# Mutations in a nanobody designed against ketosteroid isomerase

Target, ketosteroid isomerase from Bacteroidota: MRDQSTIIERLIQAAYSGFNTRNINSVLSLVHPDIHWPKAFEGGYVNGRKEVETYWTRQWSEINPIVKTLAIKELEDGRVEVLVYQLVKDLEGNVIFDDNVKHIYEIRDELLFKMVIED

Starting nanobody (VHH): QVQLVESGGGLVQAGDSLRLSCAASGRSYDYIAMAWFRQAPGKEREFVAAIVAMTGTTYYADSVRGRFTISKDNAKNTVNLRMNSLKSEDTAIYYCAAASSYRRDTVPLIEKYDYWGQGTQVTVSS

Computed backbone of the complex, before any changes:
Amino acid sequence: MRDQSTIIERLIQAAYSGFNTRNINSVLSLVHPDIHWPKAFEGGYVNGRKEVETYWTRQWSEINPIVKTLAIKELEDGRVEVLVYQLVKDLEGNVIFDDNVKHIYEIRDELLFKMVIED
Amino acid sequence: QVQLVESGGGLVQAGDSLRLSCAASGRSYDYIAMAWFRQAPGKEREFVAAIVAMTGTTYYADSVRGRFTISKDNAKNTVNLRMNSLKSEDTAIYYCAAASSYRRDTVPLIEKYDYWGQGTQVTVSS
Repeated sequence: MRDQSTIIERLIQAAYSGFNTRNINSVLSLVHPDIHWPKAFEGGYVNGRKEVETYWTRQWSEINPIVKTLAIKELEDGRVEVLVYQLVKDLEGNVIFDDNVKHIYEIRDELLFKMVIED
Repeated sequence: QVQLVESGGGLVQAGDSLRLSCAASGRSYDYIAMAWFRQAPGKEREFVAAIVAMTGTTYYADSVRGRFTISKDNAKNTVNLRMNSLKSEDTAIYYCAAASSYRRDTVPLIEKYDYWGQGTQVTVSS
């Protein structure tokens, strides 16, 4: 029998795999229809699958972000903290961002519902 | 082309507060990190504070920690430095700087900042 932490880990790893391979349909299937997602370098948020699709498609045309899960931790309030190594290059291969960050998720119906980027 | 324009400098008395602003133009990827540096007469330019666009993470030199606050106003595309409890040793030209790349361990390193404003004078009299 799978437990809840295994389901959460598989969801996160599948979402990041889809993101890293630019498989837009795969990653969109893992987010909630009412997803709330931050615009990492621009400020503000996008809401819903349509806006997230537009945002990620544009992002991938401008930069080459890669995320690697280092650790996953359930917080006391039920949110999920993912420690992430994030390497972002421009399309010419120059490094833009190279550091660890935290992705803090709210998960609803086994889908990604909200994300916040923290240090 | 990125342009950085500082404002808010002036003459104040010790203990006063002052707010510096830096207006940025250009692509968001040209200012992944934004910082304030300062240069006092006869001294090298030194790091004061920085803010990272993605996380909002802030960094401070030890000499200003607890007195200065860096923040970003997304609506105005400005970075601000709120300077409280000013001392005579805070007297300097303050420079806004921006970097198109970010690593945590290079934030205070002057050579990692690609774009610079012309500076604004802050003078703290006793």

The site combines a hydrophobic surface (target Ala40, Phe41, Ile63, Ile96, Phe97, Val101 and Ile117) with acidic residues (target Glu42, Glu62, Asp98, Asp99 and Asp119). The binder's CDR1 lies by target Phe41 and Glu62, CDR2 reaches from Ala40 to Asp119, and CDR3 runs along the strand from Ile96 to Asp99. Numbering is sequential along each chain and follows no antibody scheme. All structures and binding effects here are computed, and none is measured.

## 1. I32L

Versus the starting design, I32L is predicted to bind worse and is not kept. Leucine at this CDR1 position contacts target Phe41 and Ile96 just as isoleucine does, while binder Thr55 loses contact with target Val101. The two side chains differ only in branching, so shape may matter here.

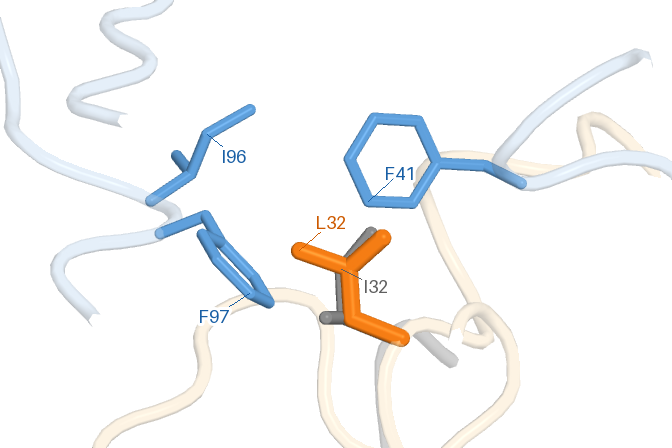
I32L near target Phe41, Ile96 and Phe97, with the old side chain gray, the new one orange and target residues blue. Only one of the repeated predictions is pictured each time, with dashes for its possible hydrogen bonds; the text counts only contacts that most of the models share.

## 2. S28Y

Against the best design so far, the S28Y mutant wins on predicted affinity and is carried forward. In CDR1, serine only grazes target Phe41 and Glu42, whereas tyrosine rests against both and hydrogen-bonds to Glu62. Binder Tyr29 gives up its own Glu62 hydrogen bond and its Phe41 contact, but the added ring surface apparently outweighs this.

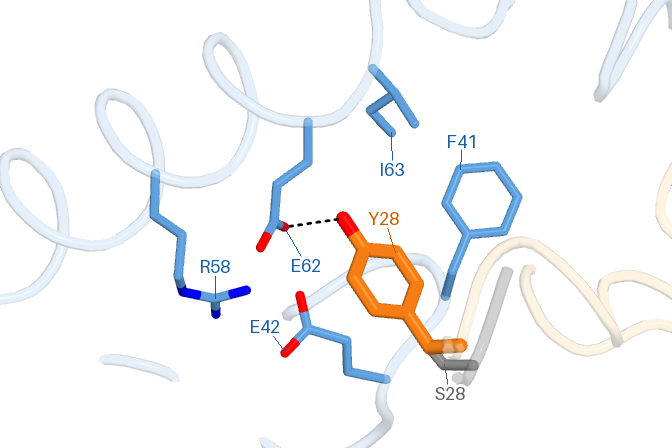
S28Y with target Phe41, Glu42, Arg58, Glu62 and Ile63.

## 3. Y29V

Against the target, the Y29V mutant is expected to perform on par with the best design so far, which is retained. Tyrosine at this CDR1 position lies against target Glu62 and Ile63, while valine hardly reaches Ile63. Binder Thr55 also loses target Glu118. A new salt bridge between binder Arg27 and target Glu62 may compensate.

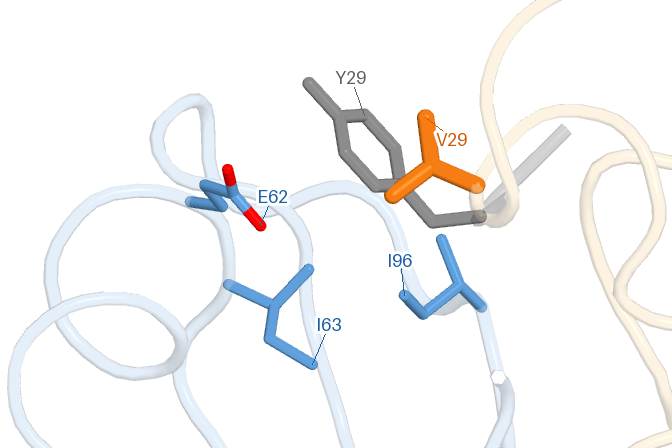
Y29V with target Glu62, Ile63 and Ile96.

## 4. Y28N and S100F

Versus the best design so far, Y28N with S100F is predicted to bind far worse, and both are dropped. The pair removes the CDR1 ring that contacts target Phe41, Glu42 and Glu62, and adds bulk in CDR3 where serine skims target Val95 and Ile96. The mutant cannot be placed reliably on the target, so its contacts are unknown, and either mutation could be responsible.

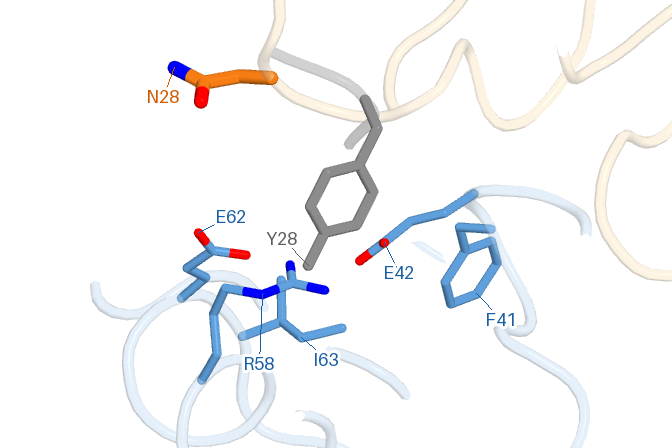
Y28N with target Phe41, Glu42, Arg58, Glu62 and Ile63.

## 5. Y31R and T57R

Against the best design so far, the Y31R/T57R mutant wins on computed affinity, and both mutations are kept. In CDR2, Arg57 replaces threonine's hydrogen bond to target Asp119 with a salt bridge. Neither tyrosine nor arginine at CDR1 position 31 touches the target consistently. Binder Tyr29 regains target Phe41, while binder Thr55 and Asn74 lose target Glu118 and Gly43, respectively. Added positive charge plausibly suits this acidic site, although neither mutation is tested alone.

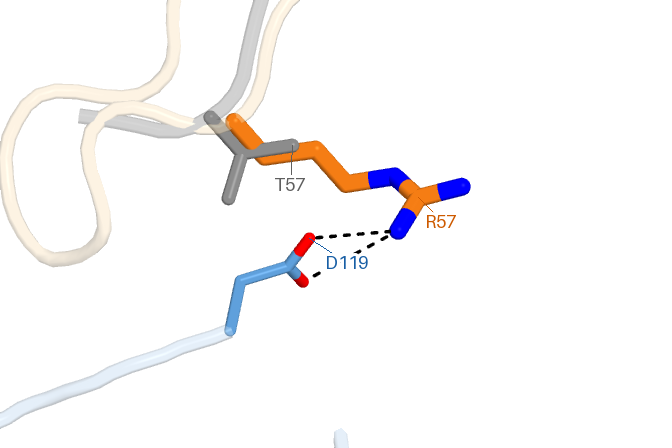
T57R beside target Asp119.

## 6. Y102R

Against the target, the Y102R mutant is predicted to perform far worse than the best design so far and is discarded. In CDR3, Tyr102 forms backbone hydrogen bonds with target Ile96 and Asp98, lies against Phe97 and Asp99, and hydrogen-bonds to Asp99. Arginine loses these bonds and only brushes the strand. Binder Tyr29 also trades target Phe41 for Ile96, and binder Thr55 loses target Val101, suggesting a wider disturbance.

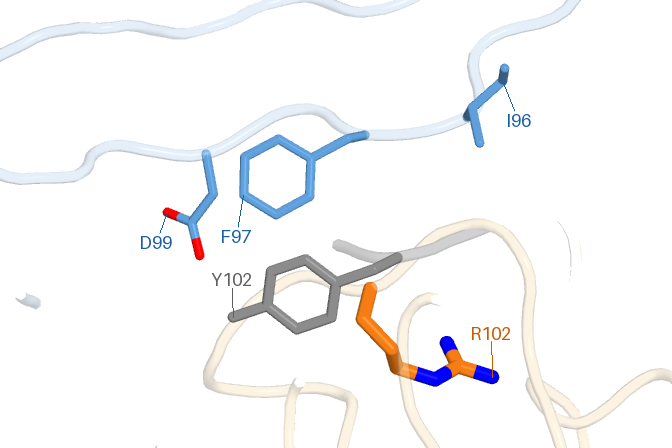
Y102R with target Ile96, Phe97 and Asp99.

## 7. Y29N and R103F

Versus the best design so far, Y29N with R103F is expected to bind far worse, and neither is kept. In CDR1, Asn29 loses tyrosine's close packing against target Phe41, Glu62 and Ile63. In CDR3, Phe103 contacts target Val95 and Asp98 but cannot reproduce arginine's salt bridge to Asp98. Binder Tyr102 also loses its backbone bond to target Asp98. Both loops give up interactions, so the cost cannot be assigned to one mutation.

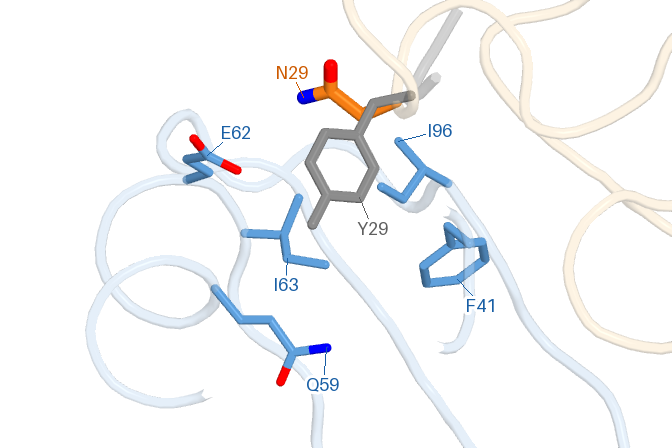
Y29N with target Phe41, Gln59, Glu62, Ile63 and Ile96.

## 8. Y102K

Against the best design so far, the Y102K mutant loses heavily on predicted affinity and is set aside. Lysine keeps the backbone bonds to target Ile96 and Asp98, still touches Phe97, and forms a salt bridge with Asp99. However, it no longer packs closely against Asp99, and binder Tyr29 loses target Phe41. A charge pair on a flexible chain seems a poor substitute for a flat, rigid ring.

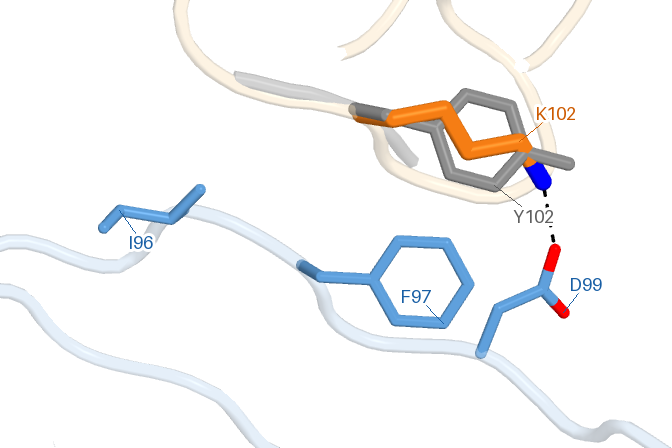
Y102K with target Ile96, Phe97 and Asp99.

## 9. T55L and S100N

Against the target, the T55L/S100N mutant is computed to perform worse than the best design so far and is not adopted. In CDR2, Leu55 meets target Val101 and Asp119 as threonine does, and in CDR3, Asn100 remains as marginal to target Val95 and Ile96 as serine. The larger side chains gain no partners, while binder Tyr29 loses target Phe41 and binder Arg104 loses its packing against target Asp99. Which mutation causes this is unresolved.

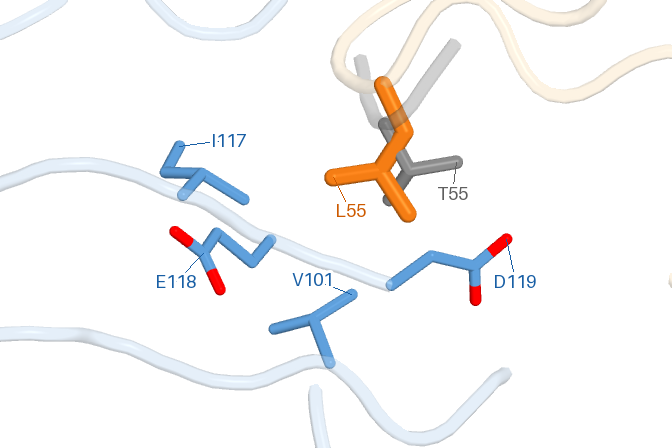
T55L with target Val101, Ile117, Glu118 and Asp119.

## 10. S100H and Y102H

Versus the best design so far, S100H with Y102H is predicted to bind worse, and both are dropped. His102 reproduces tyrosine's contacts with target Ile96 through Asp99, including the hydrogen bonds. His100 only grazes target Ile96, and binder Ile32 loses its contact there. The decline is milder than with arginine or lysine at binder position 102, consistent with a preference for a ring, though S100H confounds the comparison.

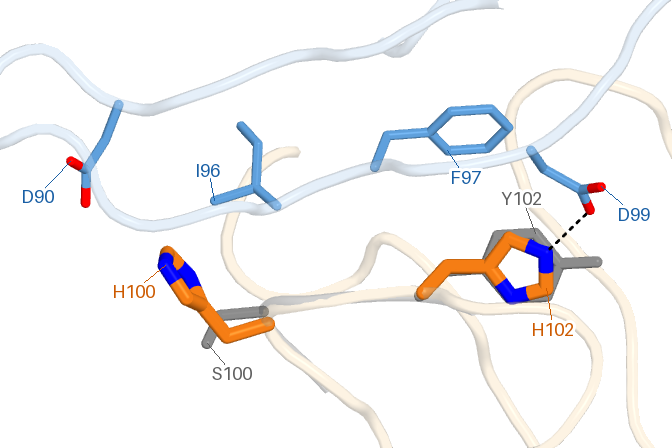
Y102H and S100H with target Asp90, Ile96, Phe97 and Asp99.

## 11. Y28Q and R57H

Against the best design so far, the Y28Q/R57H mutant loses on modelled affinity and is not kept. Gln28 still contacts target Phe41 and Glu42 but lacks the hydrogen bonds that tyrosine makes here to Glu42, Arg58 and Glu62. His57, probably mostly neutral, offers target Asp119 a hydrogen bond in place of a salt bridge. Either change could account for the decline.

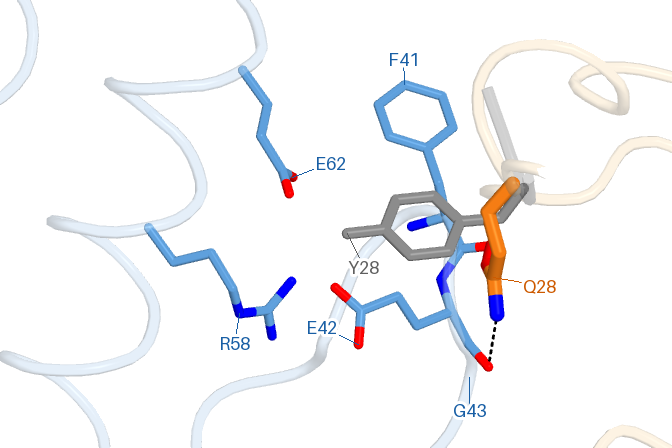
Y28Q with target Phe41, Glu42, Gly43, Arg58 and Glu62.

## 12. A53W

Against the target, the A53W mutant is predicted to perform better than the best design so far and replaces it. Alanine at this CDR2 position skims target Ala40 and Phe41, and tryptophan, despite its size, only skims Phe41. Its own contacts therefore do not explain the gain. Binder Arg31 acquires a hydrogen bond to the backbone of target Phe41, so the ring may act indirectly by positioning CDR1.

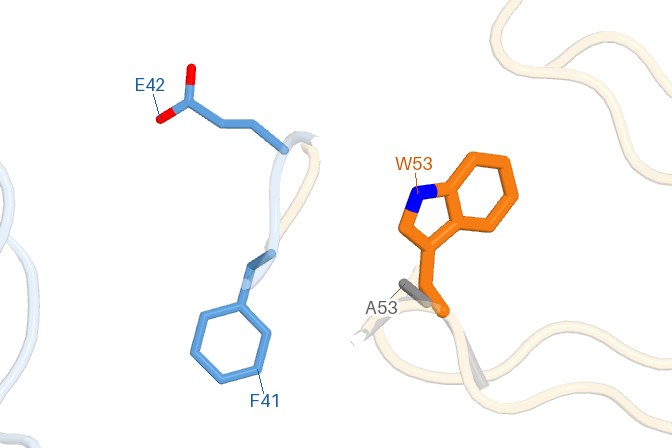
A53W with target Phe41 and Glu42.

## 13. Y29A

Versus the best design so far, Y29A is expected to bind far worse and is discarded. Tyr29 now packs against target Phe41, Glu62 and Ile63 and hydrogen-bonds to Glu62, whereas alanine makes no lasting contact. Hydrogen bonds from binder Tyr28 to target Glu42 and from binder Arg31 to target Phe41 also disappear. Valine's earlier tie may reflect its greater bulk, its compensating salt bridge, or the smaller role of Tyr29 in that design.

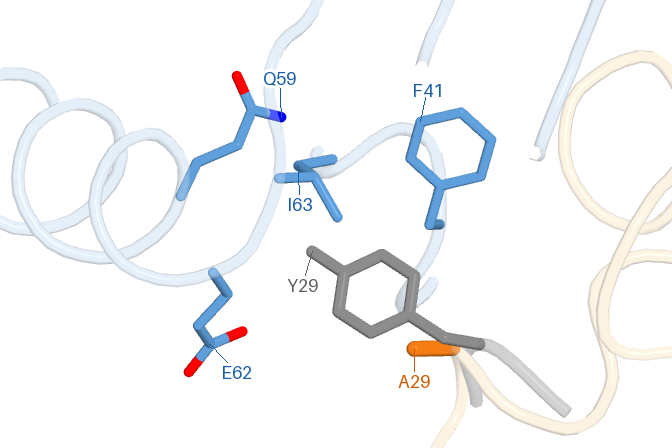
Y29A with target Phe41, Gln59, Glu62 and Ile63.

## 14. S101M

Against the best design so far, the S101M mutant ties on predicted affinity and is not carried forward. Serine at this CDR3 position contacts target Ile96, and methionine extends to Val95 as well. The extra hydrophobic contact may be offset by the cost of ordering a long side chain.

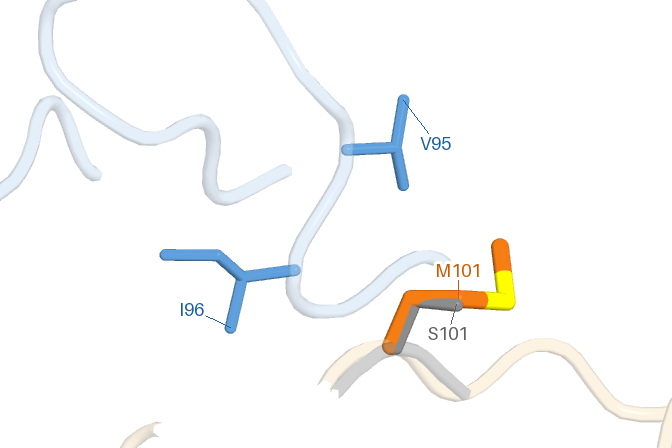
S101M with target Val95 and Ile96.

## 15. I32Y and M54V

Against the target, the I32Y/M54V mutant is computed to perform far worse than the best design so far, and both mutations are dropped. Tyr32 adds target Phe97 to isoleucine's partners, Phe41 and Ile96. In CDR2, Val54 keeps methionine's contacts with target Ala40, Phe41, Phe97 and Ile117 but loses Gln86. These small changes hardly explain so large a decline. Crowding by tyrosine and underfilling by valine are both possible.

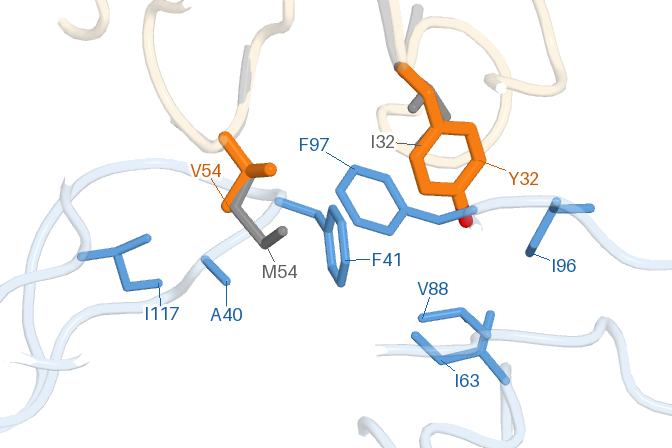
M54V and I32Y with target Ala40, Phe41, Ile63, Val88, Ile96, Phe97 and Ile117.

## 16. M54L

Versus the best design so far, M54L is predicted to bind about equally well, and methionine stays. Leucine covers the same hydrophobic cluster of target Ala40, Phe41, Phe97 and Ile117 without reaching Gln86. That contact thus appears dispensable, and its loss alone is unlikely to explain the I32Y/M54V result.

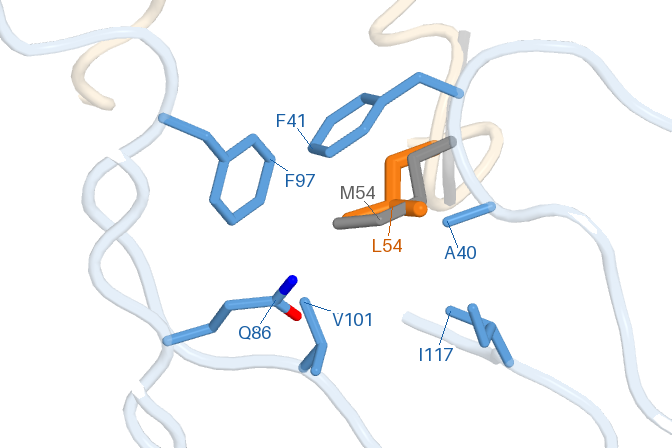
M54L with target Ala40, Phe41, Gln86, Phe97, Val101 and Ile117.

## 17. Y102K, with Trp53 present

Against the best design so far, the Y102K mutant loses by a wide margin on predicted affinity and is not kept. Lysine again preserves the backbone pairing and forms a salt bridge with target Asp99. This time binder Arg31 loses its bond to target Phe41, and binder Ile32 loses target Ile96. In both backgrounds, removing this CDR3 ring seems to loosen CDR1.

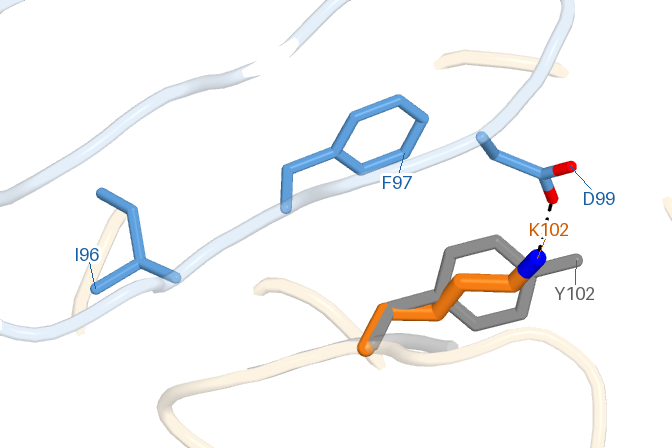
Y102K with target Ile96, Phe97 and Asp99.

## 18. Y28H

Against the target, the Y28H mutant is expected to perform on par with the best design so far, so tyrosine stays. Histidine rests against target Phe41 and Glu42 without tyrosine's hydrogen bond to Glu42, while binder Arg31 gains one to that residue's backbone. A smaller polar ring appears sufficient here.

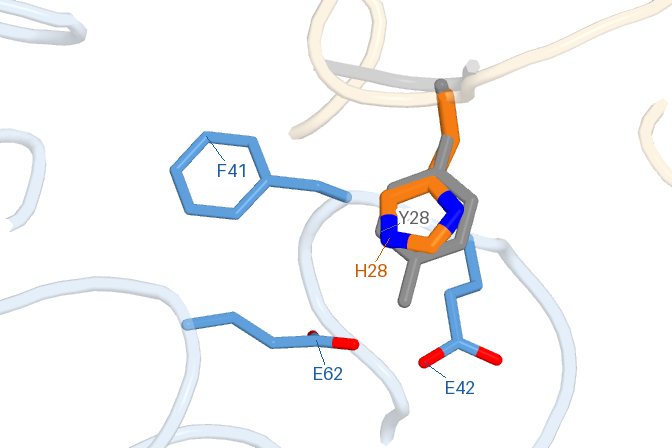
Y28H with target Phe41, Glu42 and Glu62.

## The final design and what the target favors

The best design overall carries S28Y, Y31R, A53W and T57R. It is predicted to bind far better than the starting nanobody, with a confidently modelled interface.

Final sequence: QVQLVESGGGLVQAGDSLRLSCAASGRYYDRIAMAWFRQAPGKEREFVAAIVWMTGRTYYADSVRGRFTISKDNAKNTVNLRMNSLKSEDTAIYYCAAASSYRRDTVPLIEKYDYWGQGTQVTVSS

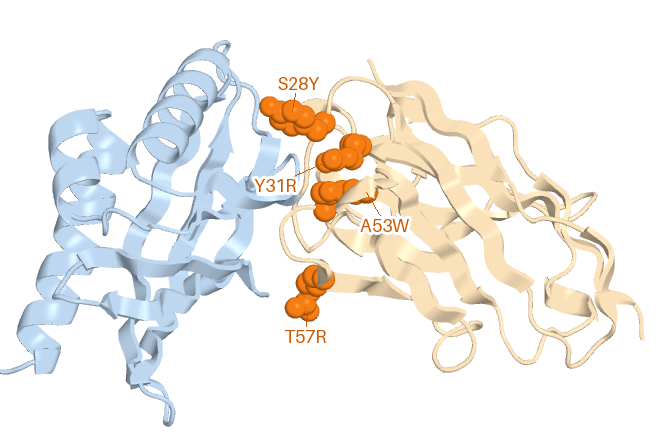
The final complex, with the target pale blue, the binder pale orange and side chains that differ from the start as orange spheres.

The predictions favor a binder that covers target Phe41 and pairs with the strand from Ile96 to Asp99. Along that strand, binder position 102 does best with tyrosine, and neighboring Arg104 supplies a salt bridge to target Asp99. Around target Phe41, the preferred binder residues are tyrosine or histidine at 28, isoleucine at 32, and methionine or leucine at 54. Binder Tyr29 adds contact with target Glu62 and Ile63, although valine matches it in an earlier design.

Tryptophan is favored at binder position 53, probably for an indirect effect. Arginines at 31 and 57 are favored as a pair: in the final model, Arg31 bonds to the backbone of target Phe41, and Arg57 lies against target Asp119, though without its earlier salt bridge.

The predictions argue against arginine or lysine at binder position 102, alanine at 29 and leucine at 32. Every mutant that enlarges binder Ser100 also fares worse, but always alongside another mutation. Positive charge appears useful around this acidic site only where it does not displace a well-packed ring.